Student: The target is Endonuclease V from the DPANN group, with this sequence: MVRVNLVNPKKLADQHLIAEYDEILMLVAYIKRYPEVDGIPEEYCLGEGHMRFFKNKLDYLKKRHELIKKEMKKRNFQVNKTVDLQGFNEKNKGNWIAKKEDLNLIKKRIITKLRLKPTYYRHYGEYKPVTFFIKLLRD

The starting minibinder, 91 residues long, is: STKEERREIIQKLRKKLTKFLDPEVVDKFFNKLENPDEDEHEDAFDVFMKLMDELMKAADKKKKNGDDKEDDEEFEKLFFALYELYDAVFV

Modelled complex:
Amino acid sequence: MVRVNLVNPKKLADQHLIAEYDEILMLVAYIKRYPEVDGIPEEYCLGEGHMRFFKNKLDYLKKRHELIKKEMKKRNFQVNKTVDLQGFNEKNKGNWIAKKEDLNLIKKRIITKLRLKPTYYRHYGEYKPVTFFIKLLRD
Amino acid sequence: STKEERREIIQKLRKKLTKFLDPEVVDKFFNKLENPDEDEHEDAFDVFMKLMDELMKAADKKKKNGDDKEDDEEFEKLFFALYELYDAVFV
């Protein structure tokens, strides 16, 4: 998964948690290089618009990254990188609140990825069946 | 995407990237795409990020020599295409 997953980080497989940690850093670097906010999608989306959607939501990305780091530390993963918002235009900073529809969209994507590799995913370093992760995602 | 469609995309991207970037950096990324292993995320991501950094440097260098909006849009498209390939293979 190469997306901002929105869900509580404790619900993510180890591999998805670590991937989001690194991918938020890449998304922040993208926004720094391409800071123009014209034509940002109105809604959270997967695919081509996903990165553009976050171009005015750096405060959300910083908060999300800190939540991801907290869960990674709890699972004893190495956490060496931090989002730094110094030097960004004010137009790129901002918050956002995910809707229920946004959460449903990303949960479906995560479940699809889990099913593609049914024996690959770990939770606190231990391999778990896909049904374990689906149960976490559904509460 | 089929395996053939992905190979065609990779060939086109590889050709475009070697116009601007050190072939060694480009080859390192595409060799990782061809030979993924079970727990590659850290290493593959570091290789991907190095390629992205080099692409951004190339875009900045060309911007210094003359502002060309079409070229900058092309660099952004290359960035998206590489991101989608990385996602499809490693995540």
């Amino acid at each position: 998964m190469v997306r901002v997953n929105l869900v509580n980080p404790k619900k993510l497989a180890d591999q998805h948690l670590i991937a989001e940690y690194d991918e938020i850093l890449m998304l922040v670097a993208y926004i720094k290089r391409y800071p123009e906010v014209d034509g940002i999608p109105e809604e959270y989306c997967l695919g081509e618009g996903h990165m553009r959607f976050f171009k005015n939501k750096l405060d959300y990305l910083k908060k999300r990254h800190e939540l991801i780091k907290k869960e990674m530390k709890k699972r004893n993963f190495q956490v060496n990188k931090t989002v730094d918002l110094q030097g960004f235009n004010e137009k790129n900073k901002g918050n956002w609140i995910a809707k229920k529809e946004d959460l449903n969209l990303i949960k479906k994507r995560i479940i699809t990825k889990l099913r593609l590799k049914p024996t690959y995913y770990r939770h606190y370093g231990e391999y778990k069946p896909v049904t374990f992760f689906i149960k976490l995602l559904r509460d | 995407s089929t395996k053939e469609e992905r190979r065609e995309i990779i060939q086109k991207l590889r050709k475009k990237l070697t116009k601007f970037l050190d072939p060694e950096v480009v080859d390192k990324f595409f060799n990782k795409l061809e030979n993924p292993d079970e727990d590659e995320h850290e290493d593959a991501f570091d290789v991907f990020m190095k390629l992205m950094d080099e692409l951004m440097k190339a875009a900045d260098k060309k911007k210094k020599n003359g502002d060309d909006k079409e070229d900058d849009e092309e660099f952004e498209k290359l960035f998206f295409a590489l991101y989608e390939l990385y996602d499809a293979v490693f995540v």

Where do they meet?

Tutor: Binder helices 3 and 4 cover a largely helical patch of the target. Binder F45, M49, F79, F80 and Y83 pack around target D22, M26, Y30 and M51. Binder D60 and D72 form salt bridges with target R33, and the binder's tail lies against target M1 and V2. All structures and binding effects here are computed, not measured.

Student: What does Y83->L/V91->Q do? Y83, in helix 4, packs on target V2, M26 and M51 and hydrogen-bonds to V2's backbone. The terminal V91 touches target M1 and V2.

Tutor: Predicted binding is improved, and this becomes the baseline. L83 packs on target M1, V2 and M51, while Q91 hydrogen-bonds to target R3 and, through a backbone bond, K113. A polar end plausibly suits these charged neighbours, but either edit could be responsible.

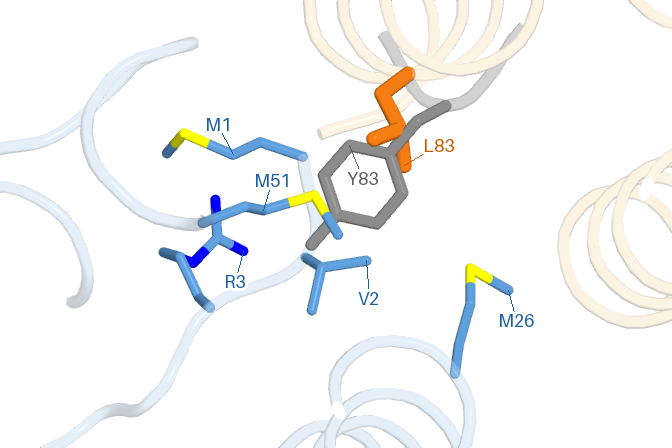
Y83->L beside target M1, V2, R3, M26 and M51, with the old side chain gray, the new one orange and target residues blue. Throughout, dashed lines are the polar contacts of just the one model drawn; only those that persist from model to model count as bonds in the text.

Student: And E76->D? This helix 4 glutamate hydrogen-bonds to target Y30, packs on Y30 and Y34, and pairs with R52.

Tutor: The calculation strongly disfavors it and finds no reliable binding position. Aspartate keeps the charge but is a methylene shorter, so it probably cannot reach the same partners.

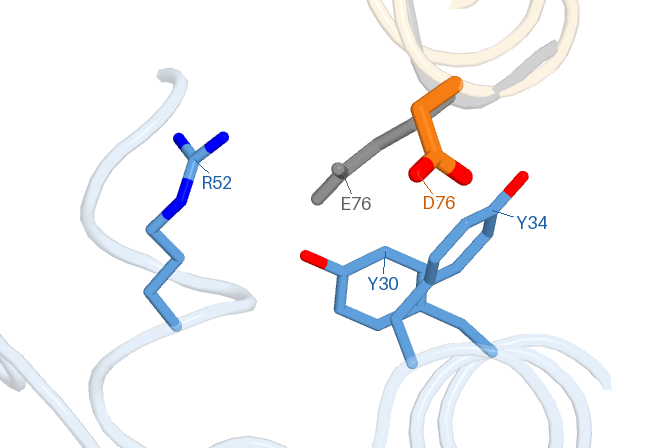
E76->D laid onto the earlier pose, near target Y30, Y34 and R52.

Student: What about H41->F, in a binder loop touching target K117 and Y120?

Tutor: It is a better predicted binder, so F41 is kept. It packs on target Y120 without K117, and binder A59 now meets target R33. A nonpolar ring may suit the tyrosine, though the contacts say little about why.

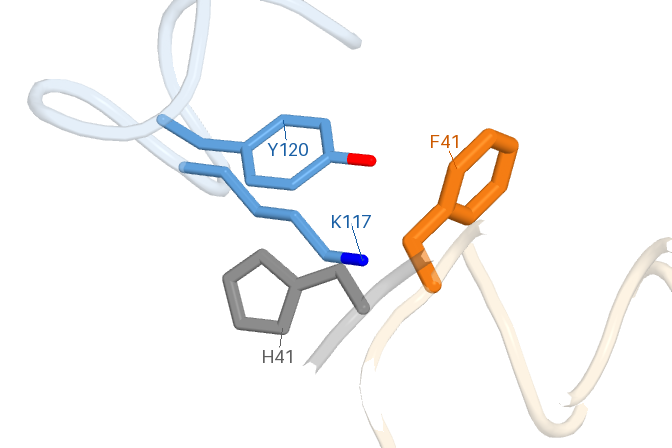
H41->F with target K117 and Y120.

Student: How does F80->Y/L83->H fare? In helix 4, F80 rests on target Y30, M51 and R52, and L83 on M1 and M51.

Tutor: The modelled interaction gets much weaker. Yet Y80 adds a hydrogen bond to target Y30, and H83 bonds to target E23 and V2's backbone. Burying polar groups near M51 may cost more than those bonds repay, though the edits cannot be separated.

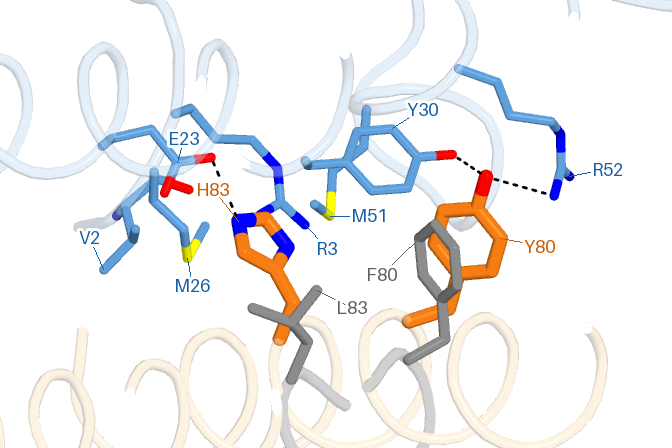
F80->Y/L83->H among target V2, R3, E23, M26, Y30, M51 and R52.

Student: Suppose we take E76->D/F80->I, changing two residues that lean on target Y30 and R52?

Tutor: It underperforms badly in silico, with no dependable placement. E76->D does that alone, so we learn little about isoleucine at 80.

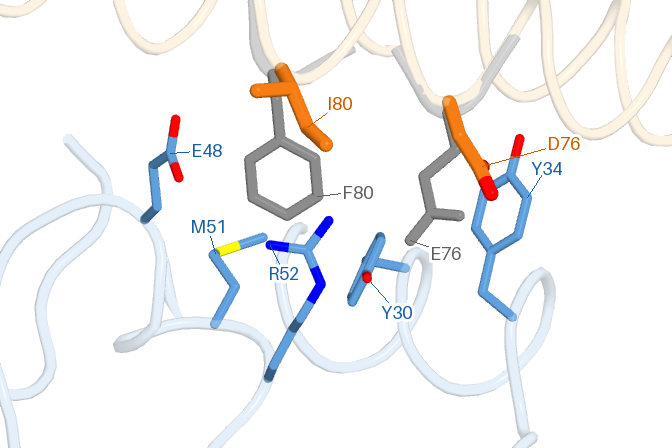
E76->D/F80->I laid onto the earlier pose, with target Y30, Y34, E48, M51 and R52.

Student: And M52->F, where the binder's helix 3 packs on target M26?

Tutor: Predicted binding is reduced, so M52 stays. F52 still touches target M26 and binder F48 joins it, while binder A59 loses target R33. The rigid ring may fit less easily in this particular pose.

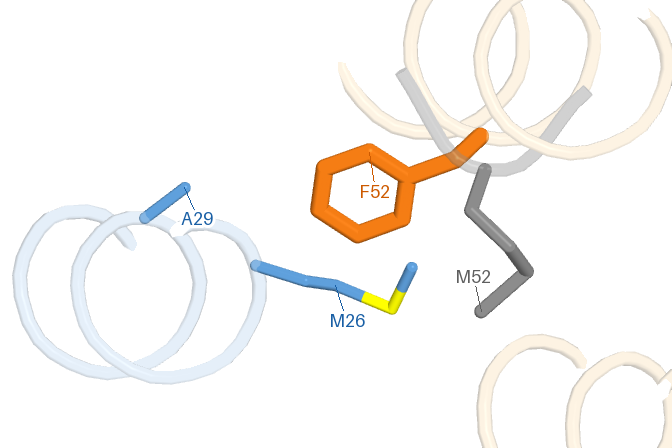
M52->F near target M26 and A29.

Student: What happens with D87->F? In helix 4, D87 packs on target M1, hydrogen-bonds to its backbone, and forms salt bridges with R109 and K113.

Tutor: That is a far poorer predicted binder, with no convincing pose. The charge pairing is removed, and a large ring probably crowds the target's N-terminus.

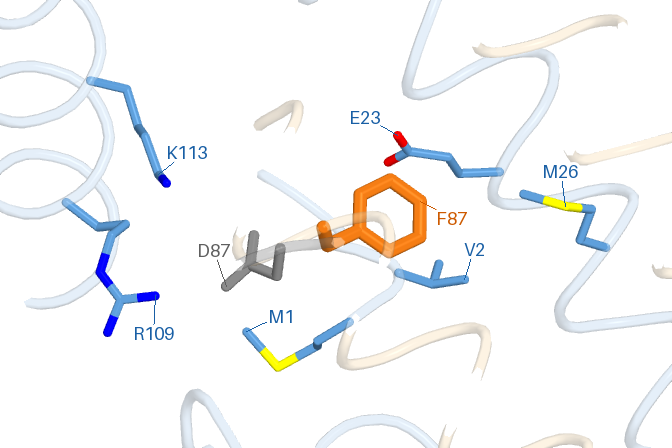
D87->F with target M1, V2, E23, M26, R109 and K113.

Student: What of A59->T in helix 3? The alanine packs on target R33 and shares a backbone hydrogen bond with it.

Tutor: Predicted binding falls sharply. T59 only grazes R33, and binder D87 loses its salt bridge to target K113. Branched threonine suits helices less well than alanine and may disturb the close approach.

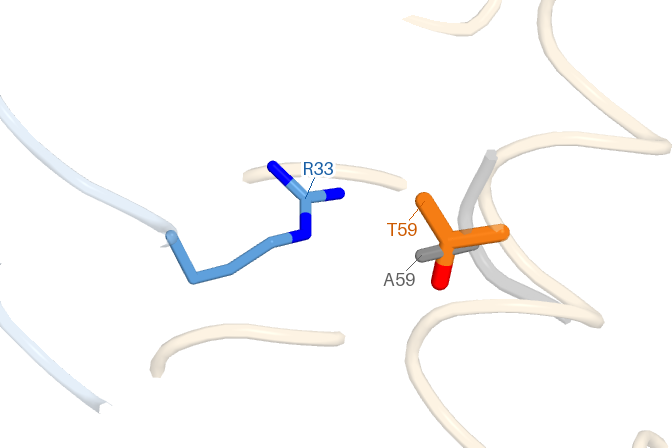
A59->T near target R33, with the old binder laid onto the new pose.

Student: How about T2->Q/D39->N/M52->F/D87->S? Binder T2 in helix 1 and D39 in a loop have no lasting target contact. M52 touches target M26, and D87 holds M1, R109 and K113.

Tutor: This variant outperforms the baseline in silico, and all four edits carry forward. The pose shifts: F52 now packs on target A29, and binder F45 gains target L25, M26 and K81 while leaving A19 and E23. S87 keeps the M1 contacts without the salt bridges, and Q2 and N39 remain off the interface. M52->F is disfavored alone, so context seems to matter, but no single edit can be credited.

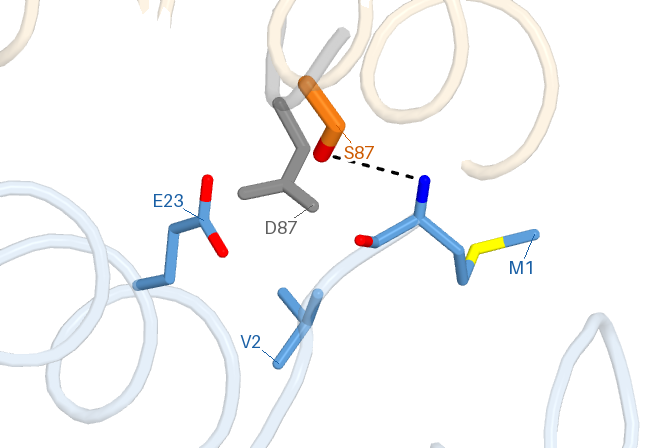
D87->S near target M1, V2 and E23, with the old binder laid onto the new pose.

Student: Then F48->R/K63->L/D72->E/Q91->W? In helix 3, F48 packs on target M26 and K63 sits near the like-charged R33, which D72 pairs with from helix 4. Q91 now hydrogen-bonds with target M1, R3, H16, E23 and Y121.

Tutor: It is heavily disfavored by the calculation, and no trustworthy pose emerges. A charge against M26 or a bulky ring in Q91's polar surroundings could be the cause, but nothing isolates either.

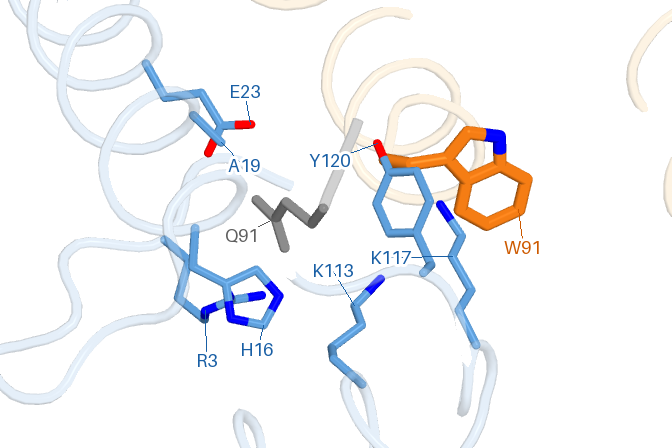
Q91->W laid onto the earlier pose, with target R3, H16, A19, E23, K113, K117 and Y120.

Student: What does E76->D do on this baseline, where E76 still contacts target Y30, Y34 and R52?

Tutor: Again predicted binding is greatly reduced, with no reliable docking. The apparent need for glutamate's reach survives the shift in pose.

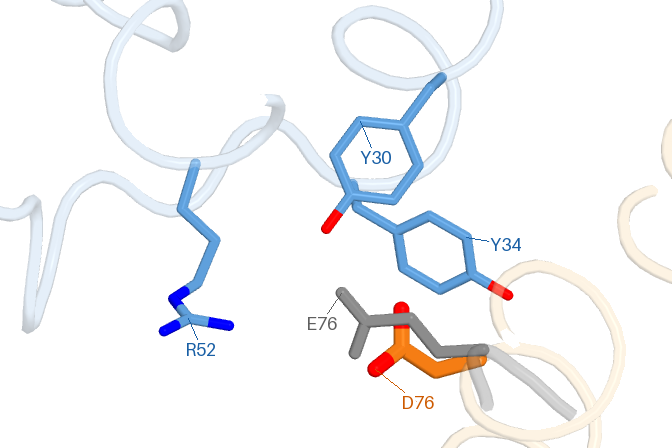
E76->D with target Y30, Y34 and R52.

Student: And D72->N/L83->I/A88->L/F90->Y, all in helix 4? D72 pairs with target R33, and L83 packs on M1, V2 and M51. A88 brushes target K113 and K117, and F90 brushes Q15, A19 and K117.

Tutor: The modelled interaction gets weaker. N72 loses the salt bridge, I83 keeps only target M51, L88 has no persistent contact, and Y90 stays marginal. The lost charge pair and thinner packing are both plausible causes.

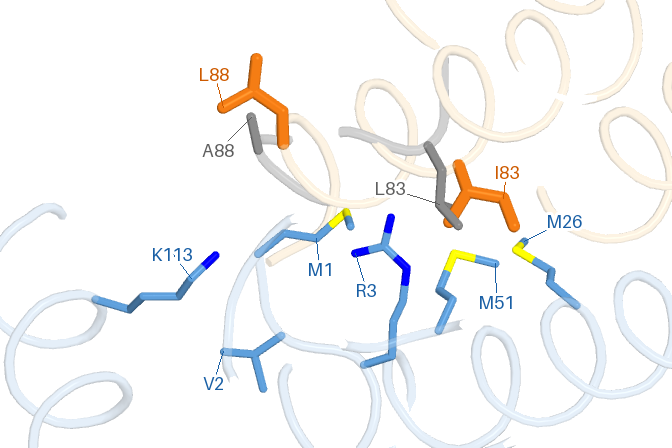
L83->I/A88->L with target M1, V2, R3, M26, M51 and K113.

Student: What about Q91->H alone, given the glutamine's hydrogen bonds to target R3, E23 and their neighbours?

Tutor: The result is a much poorer predicted binder. H91 packs on target R3, H16 and A19, but the hydrogen bonds disappear. A flexible amide can donate and accept at once, in a geometry that the ring apparently cannot match.

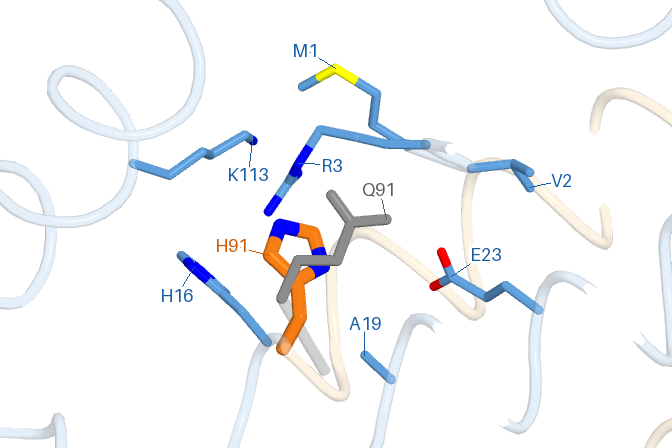
Q91->H among target M1, V2, R3, H16, A19, E23 and K113.

Student: And D43->F? This loop aspartate pairs with target K81 but also lies near the like-charged D22.

Tutor: It falls far behind the baseline in silico. F43 finds no stable partner, and binder E84 and Q91 lose their bonds to target M1's backbone. The K81 salt bridge seems to outweigh any repulsion from D22.

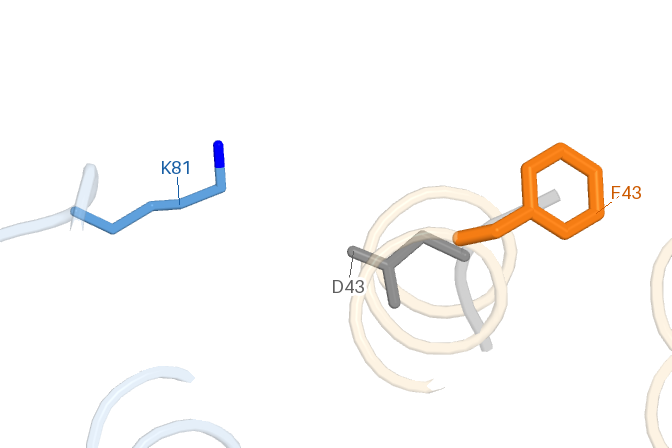
D43->F near target K81.

Student: How does F45->L/D60->G do in helix 3? F45 packs on target D22, L25, M26 and K81, and D60 pairs with R33.

Tutor: The calculation disfavors it. L45 only skims target I18 and D22, and G60 makes no salt bridge. Leucine probably covers too little surface, and glycine may loosen the helix, but their shares are unknown.

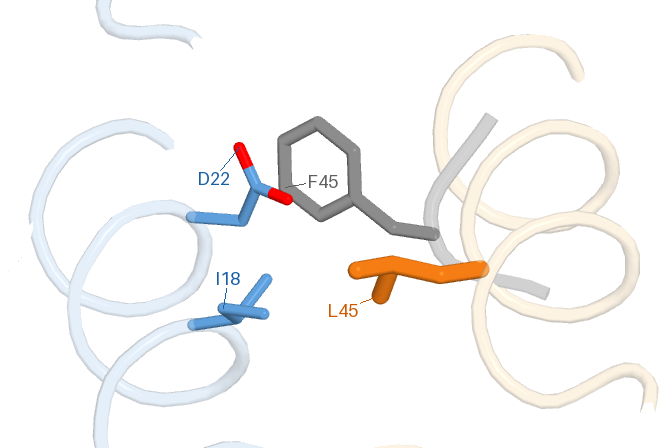
F45->L near target I18 and D22, with the old binder laid onto the new pose.

Student: What about S87->A? The serine packs on target M1 and hydrogen-bonds to its backbone.

Tutor: Predicted binding is improved, and A87 is kept. It packs on M1 without the hydrogen bond, and binder E84 gains packing there too. Alanine's small size and helical preference may explain this. With phenylalanine disfavored earlier, position 87 seems to need a compact side chain more than a polar one.

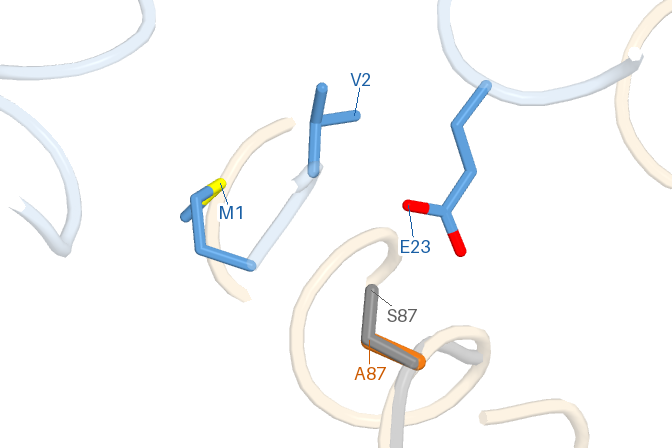
S87->A with target M1, V2 and E23.

Student: Which design is best overall?

Tutor: That last variant, a far better predicted binder than the start, with a confidently modelled interface. It carries T2->Q/D39->N/H41->F/M52->F/Y83->L/D87->A/V91->Q, and its sequence is: SQKEERREIIQKLRKKLTKFLDPEVVDKFFNKLENPDENEFEDAFDVFMKLFDELMKAADKKKKNGDDKEDDEEFEKLFFALLELYAAVFQ

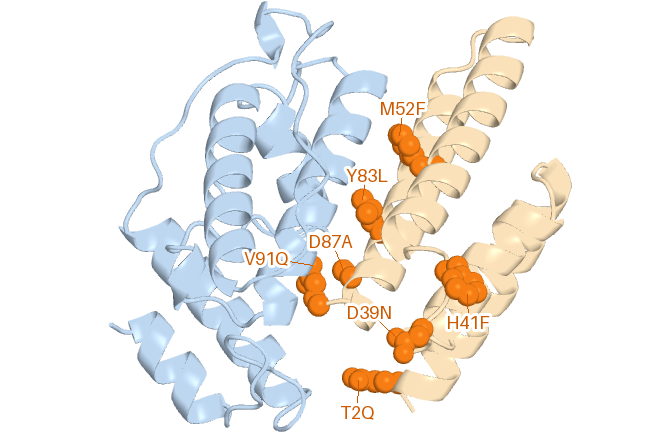
The final complex, with the target pale blue, the binder pale orange, and side chains that differ from the start as orange spheres.

Student: So what does this target want from a binder?

Tutor: The predictions favor a nonpolar centre: binder F45 and F48 against target M26, F79 and F80 against Y30, and L83 against M1, V2 and M51. Evidence for these comes from contacts and combined edits. They also favor acidic side chains around that centre, with binder D43 facing target K81, D60 and D72 facing R33, and a full-length glutamate at 76 reaching Y30 and R52.

Single edits support phenylalanine at binder position 41, alanine at 59 and 87, and glutamine at 91 beside target R3 and E23. The calculation disfavors shortening E76, branching at 59, and rings at 43, 87 or 91. Less certainly, it disfavors adding polar groups to the centre, even when they make new hydrogen bonds.